The surface this binder covers runs across strands of the target, the helices beside them and several loops, mixing hydrophobic side chains and exposed backbone with charged residues. The target is a bacterial YbaK/aminoacyl-tRNA synthetase-associated domain-containing protein, and the binder is a 67-residue minibinder. All structures and binding changes here are computed predictions, not measurements.

Target sequence: MKGEKMNSYEEVEKKLRDLNINFEIVEHEPALTIEQADKFIEGIEGIRTKTMFLTNKKKKNFYLVIMDEAKRLDIDYFKNIVEEKQIKMASEDTLYEKMMLLPGVVSPFGLMNNLDKDVKVYIDIEIMSEKRMTFHPNTNEKTIFISKEDLIIFLNDIGYQVNIIQL

Starting binder: SDDDLDLSFEEFDELMGKVLLPEEKKVYEKIKEDYGDDIEDPNDFLAFLYQFNYYSGIKERIRKALQ

The two are predicted to dock like this:
């Protein structure tokens, strides 16, 4: 693994600053669960999201889904939207291979490491009603607050079109 | 790969009871509630568990329990 490049939080921050994107960082202890993470940022404005990294059975197509942390993704519905027979959560090995992320820190910022540019990005339209979204920016010790508009600017800049759909 | 654990769902559930911390068990139970009908293979529960828990040493505890 020597010589492999991994986008650290510092690389995320540098990219956002180069794009003149405003963001807020809250530093905290590593949380074990969503509930613990929410406690660390309690009272600060921003919708709490989860990011799911999905693949088909053959592991040939990859999907990143961003939605409200409290909402269940309807897998049967989503597989029909993306025209797959089976959709499953990507394994730890696939997550690392495609995004260089460790478990528990899945977020759109890992796409900076997706060299193949082969991940399709979906945002649930329901979280677009809020001003800011929250993520763990390649680390479980920080929460980033970023506007929905600036998230899209970031994703477009690194080569991704965003599909905003009702999930 | 998906051949990491060769366990029935009952054996997998028992293993999770041994290795998960109380907060991690809450996540495990939530996954069963929300996605249990969509999961064909105990190893697919691991994929959910790893993405939904912040990195907490679950994989190491599984490895030790299976030695």
């Amino acid at each position: 693994m020597k010589g492999e490049k991994m986008n650290s939080y510092e690389e995320v921050e540098k990219k956002l600053r180069d794009l003149n994107i405003n963001f807020e960082i809250v530093e905290h202890e590593p949380a074990l669960t969503i509930e613990q993470a929410d406690k660390f940022i309690e009272g600060i404005e921003g919708i709490r999201t989860k990011t799911m990294f999905l693949t088909n059975k053959k592991k040939k197509n990859f999907y990143l889904v961003i939605m409200d942390e409290a909402k269940r993704l309807d897998i049967d519905y989503f597989k029909n939207i993306v025209e797959e027979k089976q959709i499953k959560m990507a394994s730890e090995d696939t997550l690392y291979e495609k995004m260089m992320l460790l478990p528990g820190v899945v977020s759109p910022f890992g796409l900076m490491n997706n060299l193949d540019k082969d991940v399709k990005v979906y945002i649930d339209i329901e979280i677009m009603s809020e001003k800011r979204m929250t993520f763990h920016p390649n680390t479980n010790e920080k929460t980033i607050f970023i506007s929905k508009e600036d998230l899209i600017i970031f994703l477009n800049d690194i080569g991704y079109q965003v599909n905003i759909i009702q999930l | 790969s998906d051949d990491d654990l060769d366990l029935s769902f009952e054996e997998f559930d028992e293993l999770m009871g041994k290795v998960l911390l109380p907060e991690e068990k809450k996540v495990y139970e939530k996954i069963k509630e929300d996605y249990g009908d969509d999961i064909e293979d105990p190893n697919d529960f691991l994929a959910f568990l790893y993405q939904f828990n912040y990195y907490s040493g679950i994989k190491e505890r599984i490895r030790k329990a299976l030695q």

The binder's third helix lies against target Met89, its second helix meets target Arg72 and Ile75, and the loop after its third helix reaches target Ala31 to Ile34. Each mutant is made from the running best binder, initially the starting design.

Is the Tyr35Met, Tyr54Leu mutant predicted to be worse at binding than the running best? Yes, far worse. Binder Tyr35 rests against target Arg72, Leu73 and Ile75 and hydrogen-bonds to the Leu73 backbone, while binder Tyr54 spreads over a patch including target Ala31 to Ile34. Neither replacement has a ring or a hydroxyl, but the mutant cannot be placed reliably, and we cannot separate their effects.

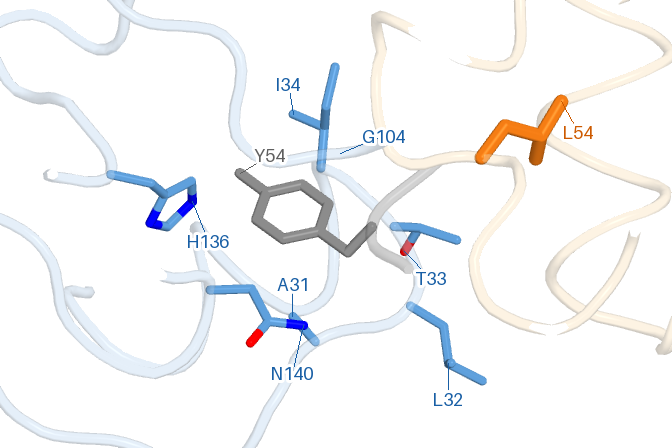
Tyr54Leu is laid onto the earlier pose near target Ala31 to Ile34, with the old side chain gray, the new one orange and target residues blue. Dashes in these pictures mark polar contacts in a single prediction; the text follows the consensus of the predictions, so the two can differ.

Do Ala47Ser, Phe48His and Tyr50Leu leave the target more firmly bound in the prediction? No, less firmly. Binder Ser47 only grazes target Met89, although His48 still leans on it. Binder Leu50 stays against target Pro103, but the backbone hydrogen bond with target Gly104 passes to binder Gln51, and binder Asp38 loses its salt bridge to target Arg72. The changes may shift how the third helix sits.

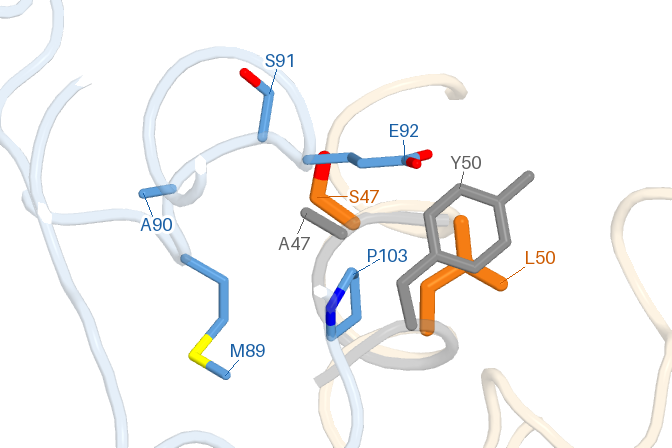
Tyr50Leu and Ala47Ser appear with target Met89 to Glu92 and Pro103.

Should we expect a worse binder after Asp34Glu and Phe48Arg? Yes, it is predicted to bind much worse. Binder Glu34 keeps a backbone hydrogen bond to target Arg72 but stops packing against it. Binder Arg48 still meets target Met89, yet binder Tyr35 loses hold of target Leu73 and Ile75. A charge in this hydrophobic patch plausibly disturbs its neighbours.

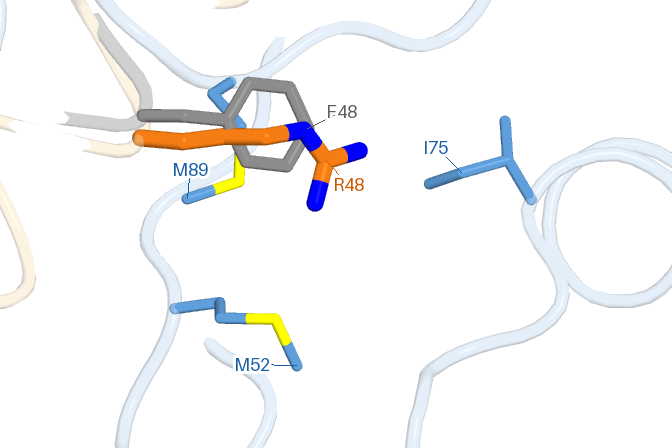
Phe48Arg is shown with target Met52, Ile75 and Met89.

Is the Glu23Gln, Asp44Leu, Gln51Leu mutant computed to bind worse than the running best? Yes, far worse, with no dependable pose. Beforehand, binder Glu23 touches target Thr33, binder Asp44 pairs with target Lys88, and binder Gln51 hydrogen-bonds to the backbone of target Phe53 and Ala90. Leucine cannot make the bonds of that amide, a likely cost, though the other mutations may contribute.

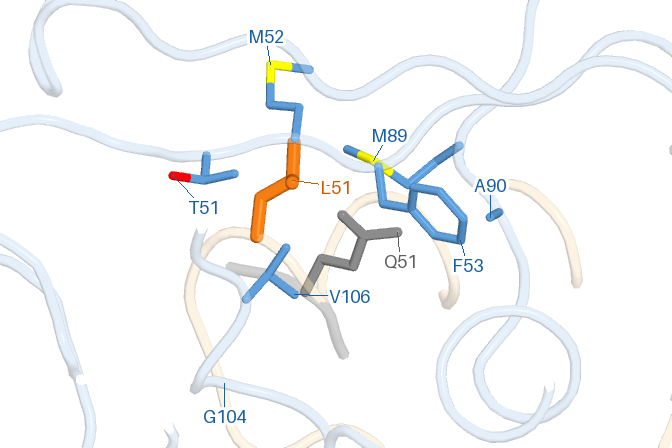
Gln51Leu is overlaid on the earlier pose beside target Phe53, Met89, Ala90 and Val106.

I wonder whether Tyr50Phe and Phe52Trp give a firmer predicted hold. No, the hold is less firm. Binder Phe50 preserves the contacts with target Pro103 and Gly104, and binder Trp52 keeps target Met52 and Met89 while adding Lys50. The contacts do not explain this decline.

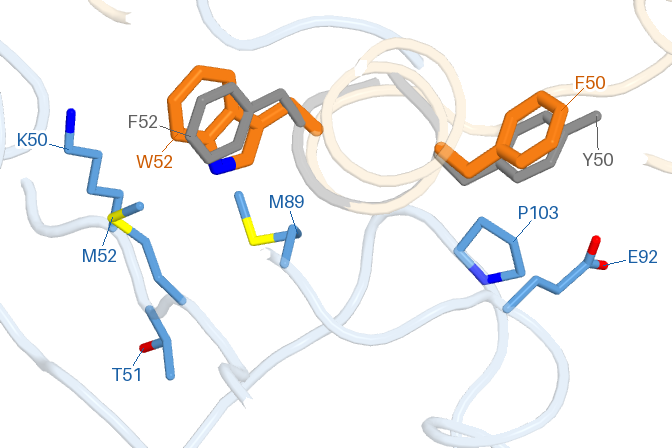
Phe52Trp and Tyr50Phe appear with target Lys50, Met52, Met89 and Pro103.

Is predicted binding worse after Glu23Ser and Tyr55Asp? No, it is about the same, and the running best stays. The shorter binder Ser23 only brushes target Thr33, and binder position 55, in the fourth helix, has no steady partner before or after. Neither original side chain seems to carry much of this interface.

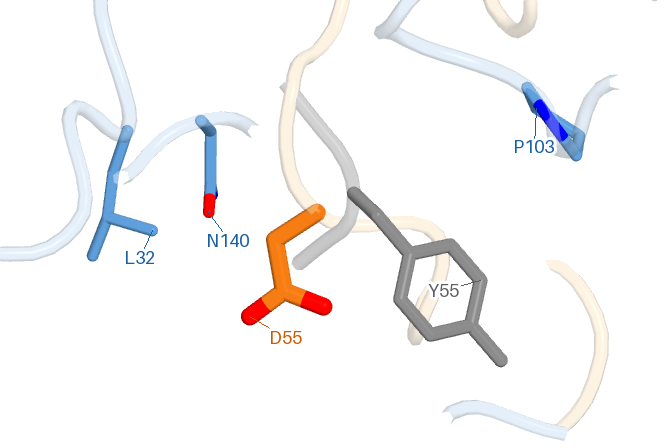
Tyr55Asp is shown with target Leu32, Pro103 and Asn140.

Is the Tyr35Phe, Ala47Glu, Tyr55Asn mutant expected to be worse at binding? Yes, much worse, and its placement is uncertain. Phenylalanine lacks the hydroxyl that binder Tyr35 offers to the backbone of target Leu73, and binder Glu47 puts a long acid where alanine meets target Met89. The missing hydrogen bond is a reasonable suspect, but it is not tested alone.

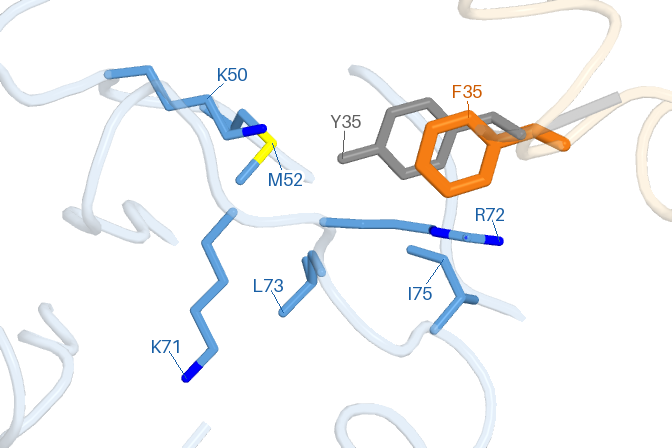
Tyr35Phe appears with target Arg72, Leu73 and Ile75.

Would you expect Glu23Asp, Asp44Glu and Ala47Asp to hold the target more firmly? No, the predicted hold is about as firm, and they are not kept. Binder Asp23 sits near the like charge of target Glu35, and binder Glu44 gives up the salt bridge to target Lys88. Binder Asp47 lies against target Met89 and now Ser91. These effects may be small, or may cancel.

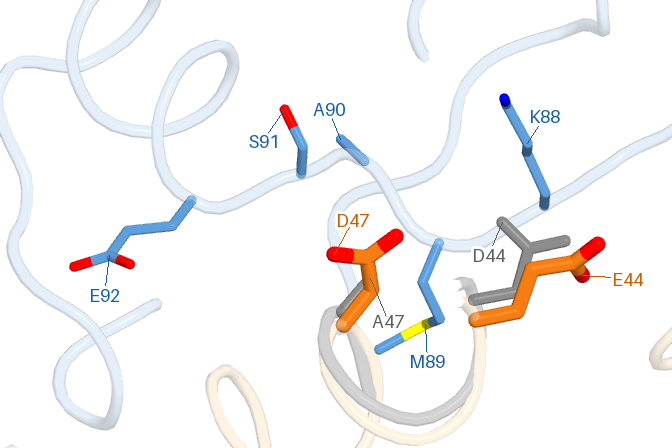
Ala47Asp and Asp44Glu are shown along target Lys88 to Glu92.

Is the binder computed to be worse after Asp38Tyr and Phe48Trp? No, it is predicted to bind better, and it becomes the running best. Binder Asp38, in the second helix, pairs with target Arg72 but sits near the negative Asp76. Tyrosine trades that salt bridge for packing and a hydrogen bond with target Asp76, keeping Ile75. Binder Trp48 extends from target Met89 to Ile75. Relieved repulsion and fuller hydrophobic packing may both help.

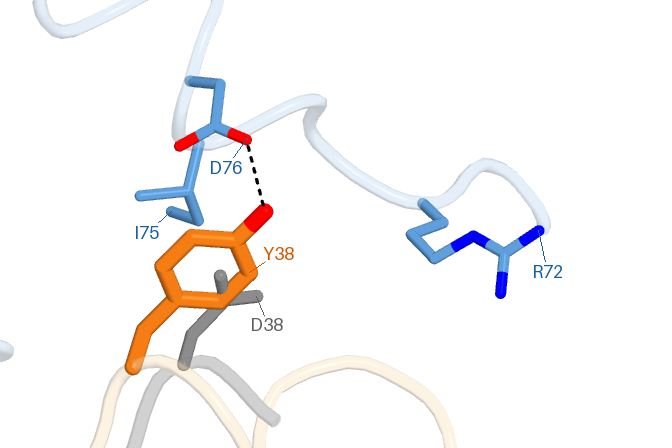
Asp38Tyr appears with target Arg72, Ile75 and Asp76.

Is the Asp34Pro, Tyr54Met, Lys59Gln mutant modelled as worse at binding than the running best? Yes, far worse, and no trustworthy complex emerges. Proline may distort the second helix where binder Asp34 meets target Arg72. Methionine replaces the ring lying over target Ala31 to Ile34, and glutamine cannot reproduce the salt bridge from binder Lys59 to target Glu92. Any of these could contribute.

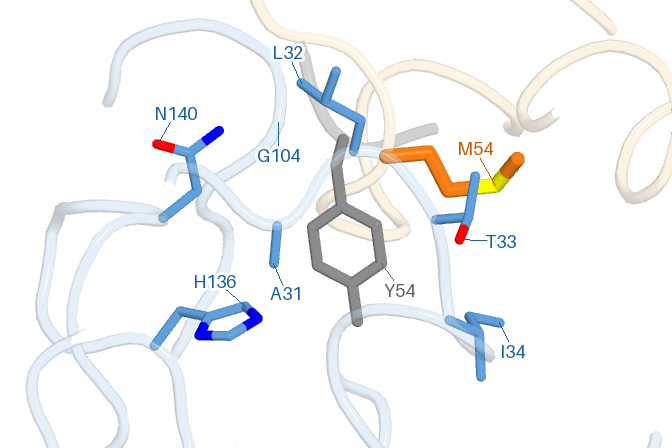
Tyr54Met is shown with target Ala31 to Ile34, His136 and Asn140.

What do you think: do Tyr38Arg and Lys59Leu tighten the predicted grip? No, they loosen it greatly. Binder Arg38 keeps target Ile75 and even forms a salt bridge with Asp76, while binder Leu59 loses the bridge to target Glu92. Binder Glu40 also loses its hydrogen bond to target Gln86. The new charge pair apparently cannot make up for losing the ring and these polar contacts.

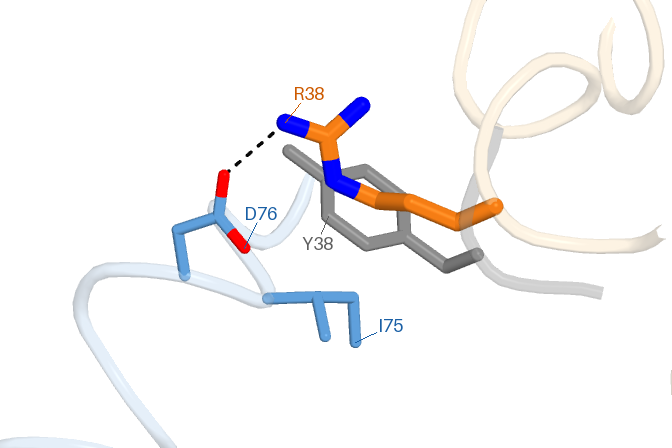
Tyr38Arg appears beside target Ile75 and Asp76.

Do we predict a worse binder after Lys18Arg, Asn53Thr and Tyr54Asp? No, a better one, and all three pass into the running best. Binder Arg18 has no steady target contact, and Thr53 only skims target Leu32, Thr33 and Gly104. Binder Asp54 exchanges tyrosine's broad coverage for packing and a backbone-to-backbone hydrogen bond with target Leu32. Elsewhere, binder Val27 gains target Thr33, and binder Phe52 gains target Lys50. Perhaps the altered loop settles more closely, though no single mutation can claim the gain.

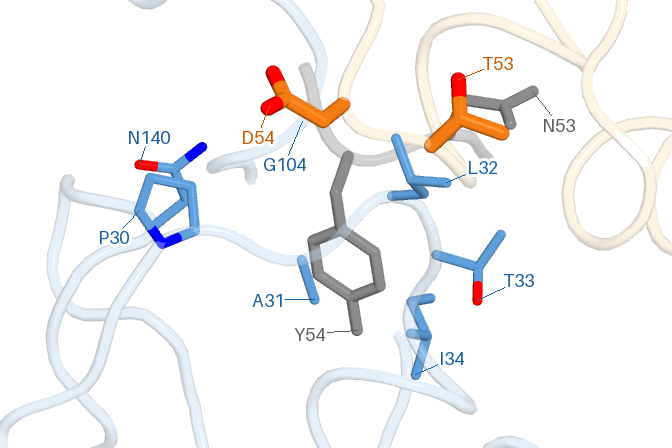
Tyr54Asp and Asn53Thr are shown with target Pro30 to Ile34 and Gly104.

Is the Glu23Asp, Asp34Glu, Tyr38Asp mutant predicted to bind worse than the running best? Yes, worse. Binder Asp38 recovers its salt bridge to target Arg72, which binder Glu34 also contacts, but again faces target Asp76. Binder Asp23 hydrogen-bonds to target Gln36 while approaching target Glu35. Repulsion between acids is a plausible cost, consistent with tyrosine suiting binder position 38.

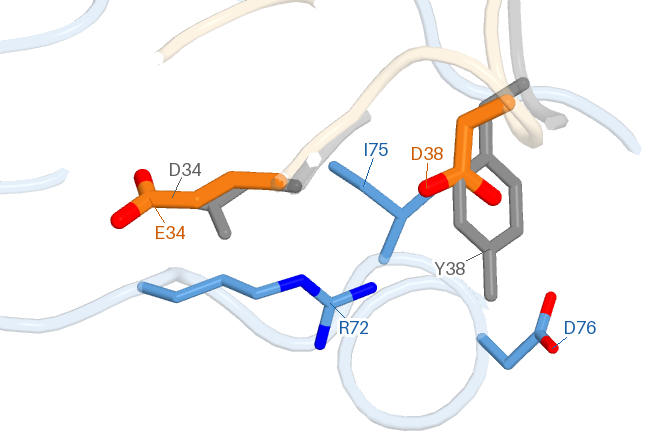
Tyr38Asp and Asp34Glu appear with target Arg72, Ile75 and Asp76.

I am curious whether Glu23Ser and Gln51Lys leave the target more firmly bound in the prediction. No, far less firmly, and the pose is unresolved. Binder Glu23 has only glancing contacts, and serine there is tolerated in an earlier mutant, so suspicion falls on Lys51. Glutamine can both donate and accept hydrogen bonds at the backbone of target Phe53 and Ala90. Lysine's side chain only donates, and would bring a charge into hydrophobic surroundings.

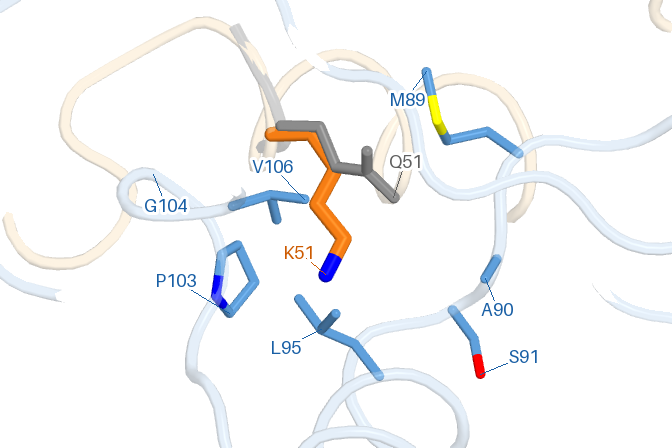
Gln51Lys is laid onto the earlier pose near target Met89, Ala90 and Val106.

Is computed binding worse after Glu14Lys and Gly17Asp? No, it is about the same, so neither is carried forward. Both positions lie in the binder's first helix and make no lasting target contact before or after, which probably explains why their charges matter so little.

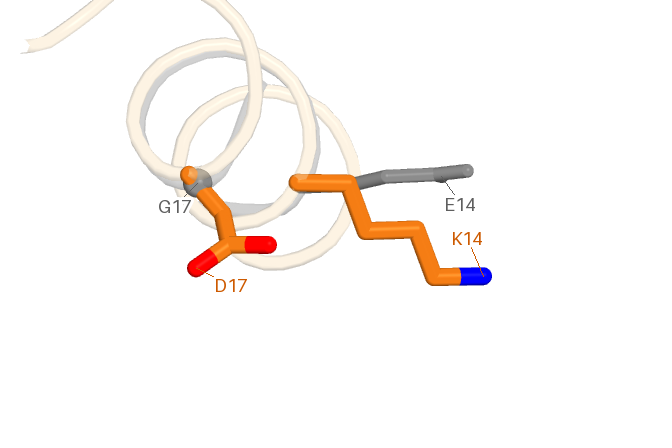
Glu14Lys and Gly17Asp are shown with no target residue close enough to draw.

Is the Asp3Ile, Asp44Thr, Ala47Glu mutant expected to bind worse than the running best? Yes, worse. Binder Ile3 removes an acid near target Glu92, and binder Glu47 hydrogen-bonds to that residue's backbone. However, binder Thr44 loses the salt bridge to target Lys88, while binder Glu40 and Trp48 let go of target Gln86 and Ile75, respectively. Together the losses seem to outweigh the gains.

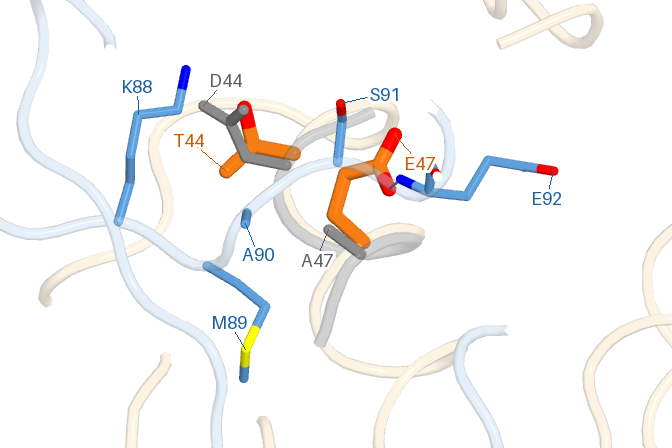
Ala47Glu and Asp44Thr appear along target Lys88 to Glu92.

Might Asp3Lys and Glu23Arg give a firmer modelled hold? No, a less firm one. Binder Lys3 removes the like-charge approach to target Glu92 without finding a partner, and binder Arg23 settles against target Thr33. Binder Phe52 loses touch with target Lys50, but the contacts otherwise offer little explanation.

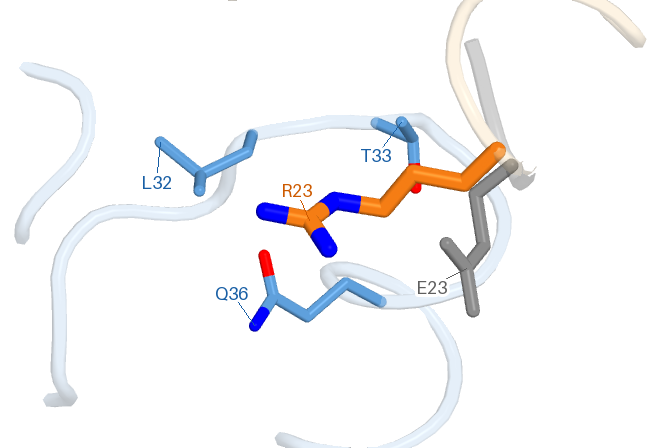
Glu23Arg is shown with target Leu32, Thr33 and Gln36.

Is the binder predicted to be worse after Tyr50Arg, Gln51Phe and Thr53Gln? Yes, much worse, and it adopts a different pose. Binder Arg50 leaves target Pro103 and Gly104 for a salt bridge with Glu92. Binder Phe51 loses the bonds to target Phe53 and Ala90, lying instead against residues including target Leu32, Leu102 and Pro103, and binder Gln53 finds no stable partner. The lost backbone bonds may be what holds the third helix in register.

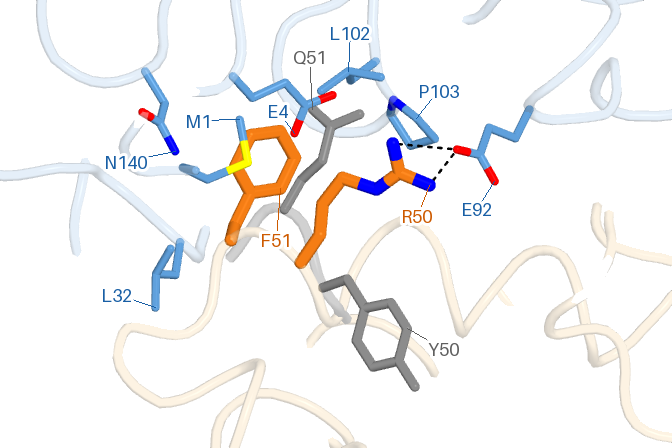
Gln51Phe and Tyr50Arg appear near target Leu32, Glu92, Leu102 and Pro103, with the old binder laid onto the new pose.

The best design overall carries Lys18Arg, Asp38Tyr, Phe48Trp, Asn53Thr and Tyr54Asp. It is predicted to bind better than the start, with a confidently modelled interface.

Final binder: SDDDLDLSFEEFDELMGRVLLPEEKKVYEKIKEDYGDYIEDPNDFLAWLYQFTDYSGIKERIRKALQ

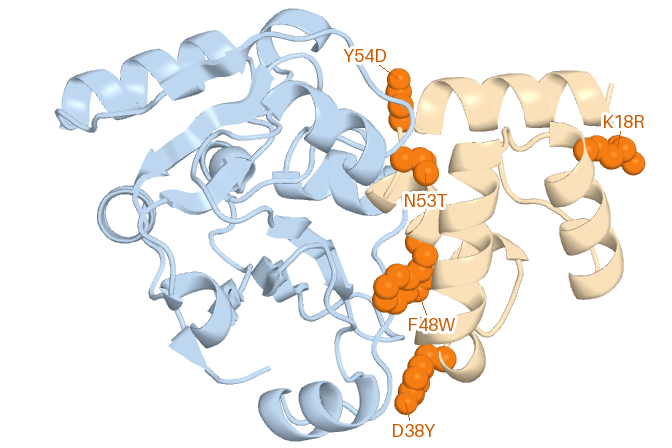
The whole final complex is shown with the target pale blue, the binder pale orange and side chains that differ from the start as orange spheres.

So what does this target want from a binder? The predictions favor hydrophobic packing combined with hydrogen bonds to its backbone. At the centre, they favor the amide of binder Gln51 facing target Phe53 and Ala90, and the ring and hydroxyl of binder Tyr35 at target Leu73. Every mutant that replaces either fares far worse, though always alongside other mutations.

Around these, they favor aromatic side chains: binder Trp48 and Phe52 on target Met89, binder Tyr50 on target Pro103, and binder Tyr38 on target Ile75 and Asp76. In the binder's loop, they favor Thr53 with Asp54, tested together with Arg18, an arrangement that bonds to the backbone of target Leu32. At the edges, they favor keeping binder Lys59 opposite target Glu92 and an acid at binder position 44 near target Lys88.

With the same caution about combined mutations, the predictions argue against an acid facing target Asp76, positive charge at binder positions 48 and 51, and proline in the binder's second helix. They also show that a new salt bridge or an extra contact does not by itself promise a better design.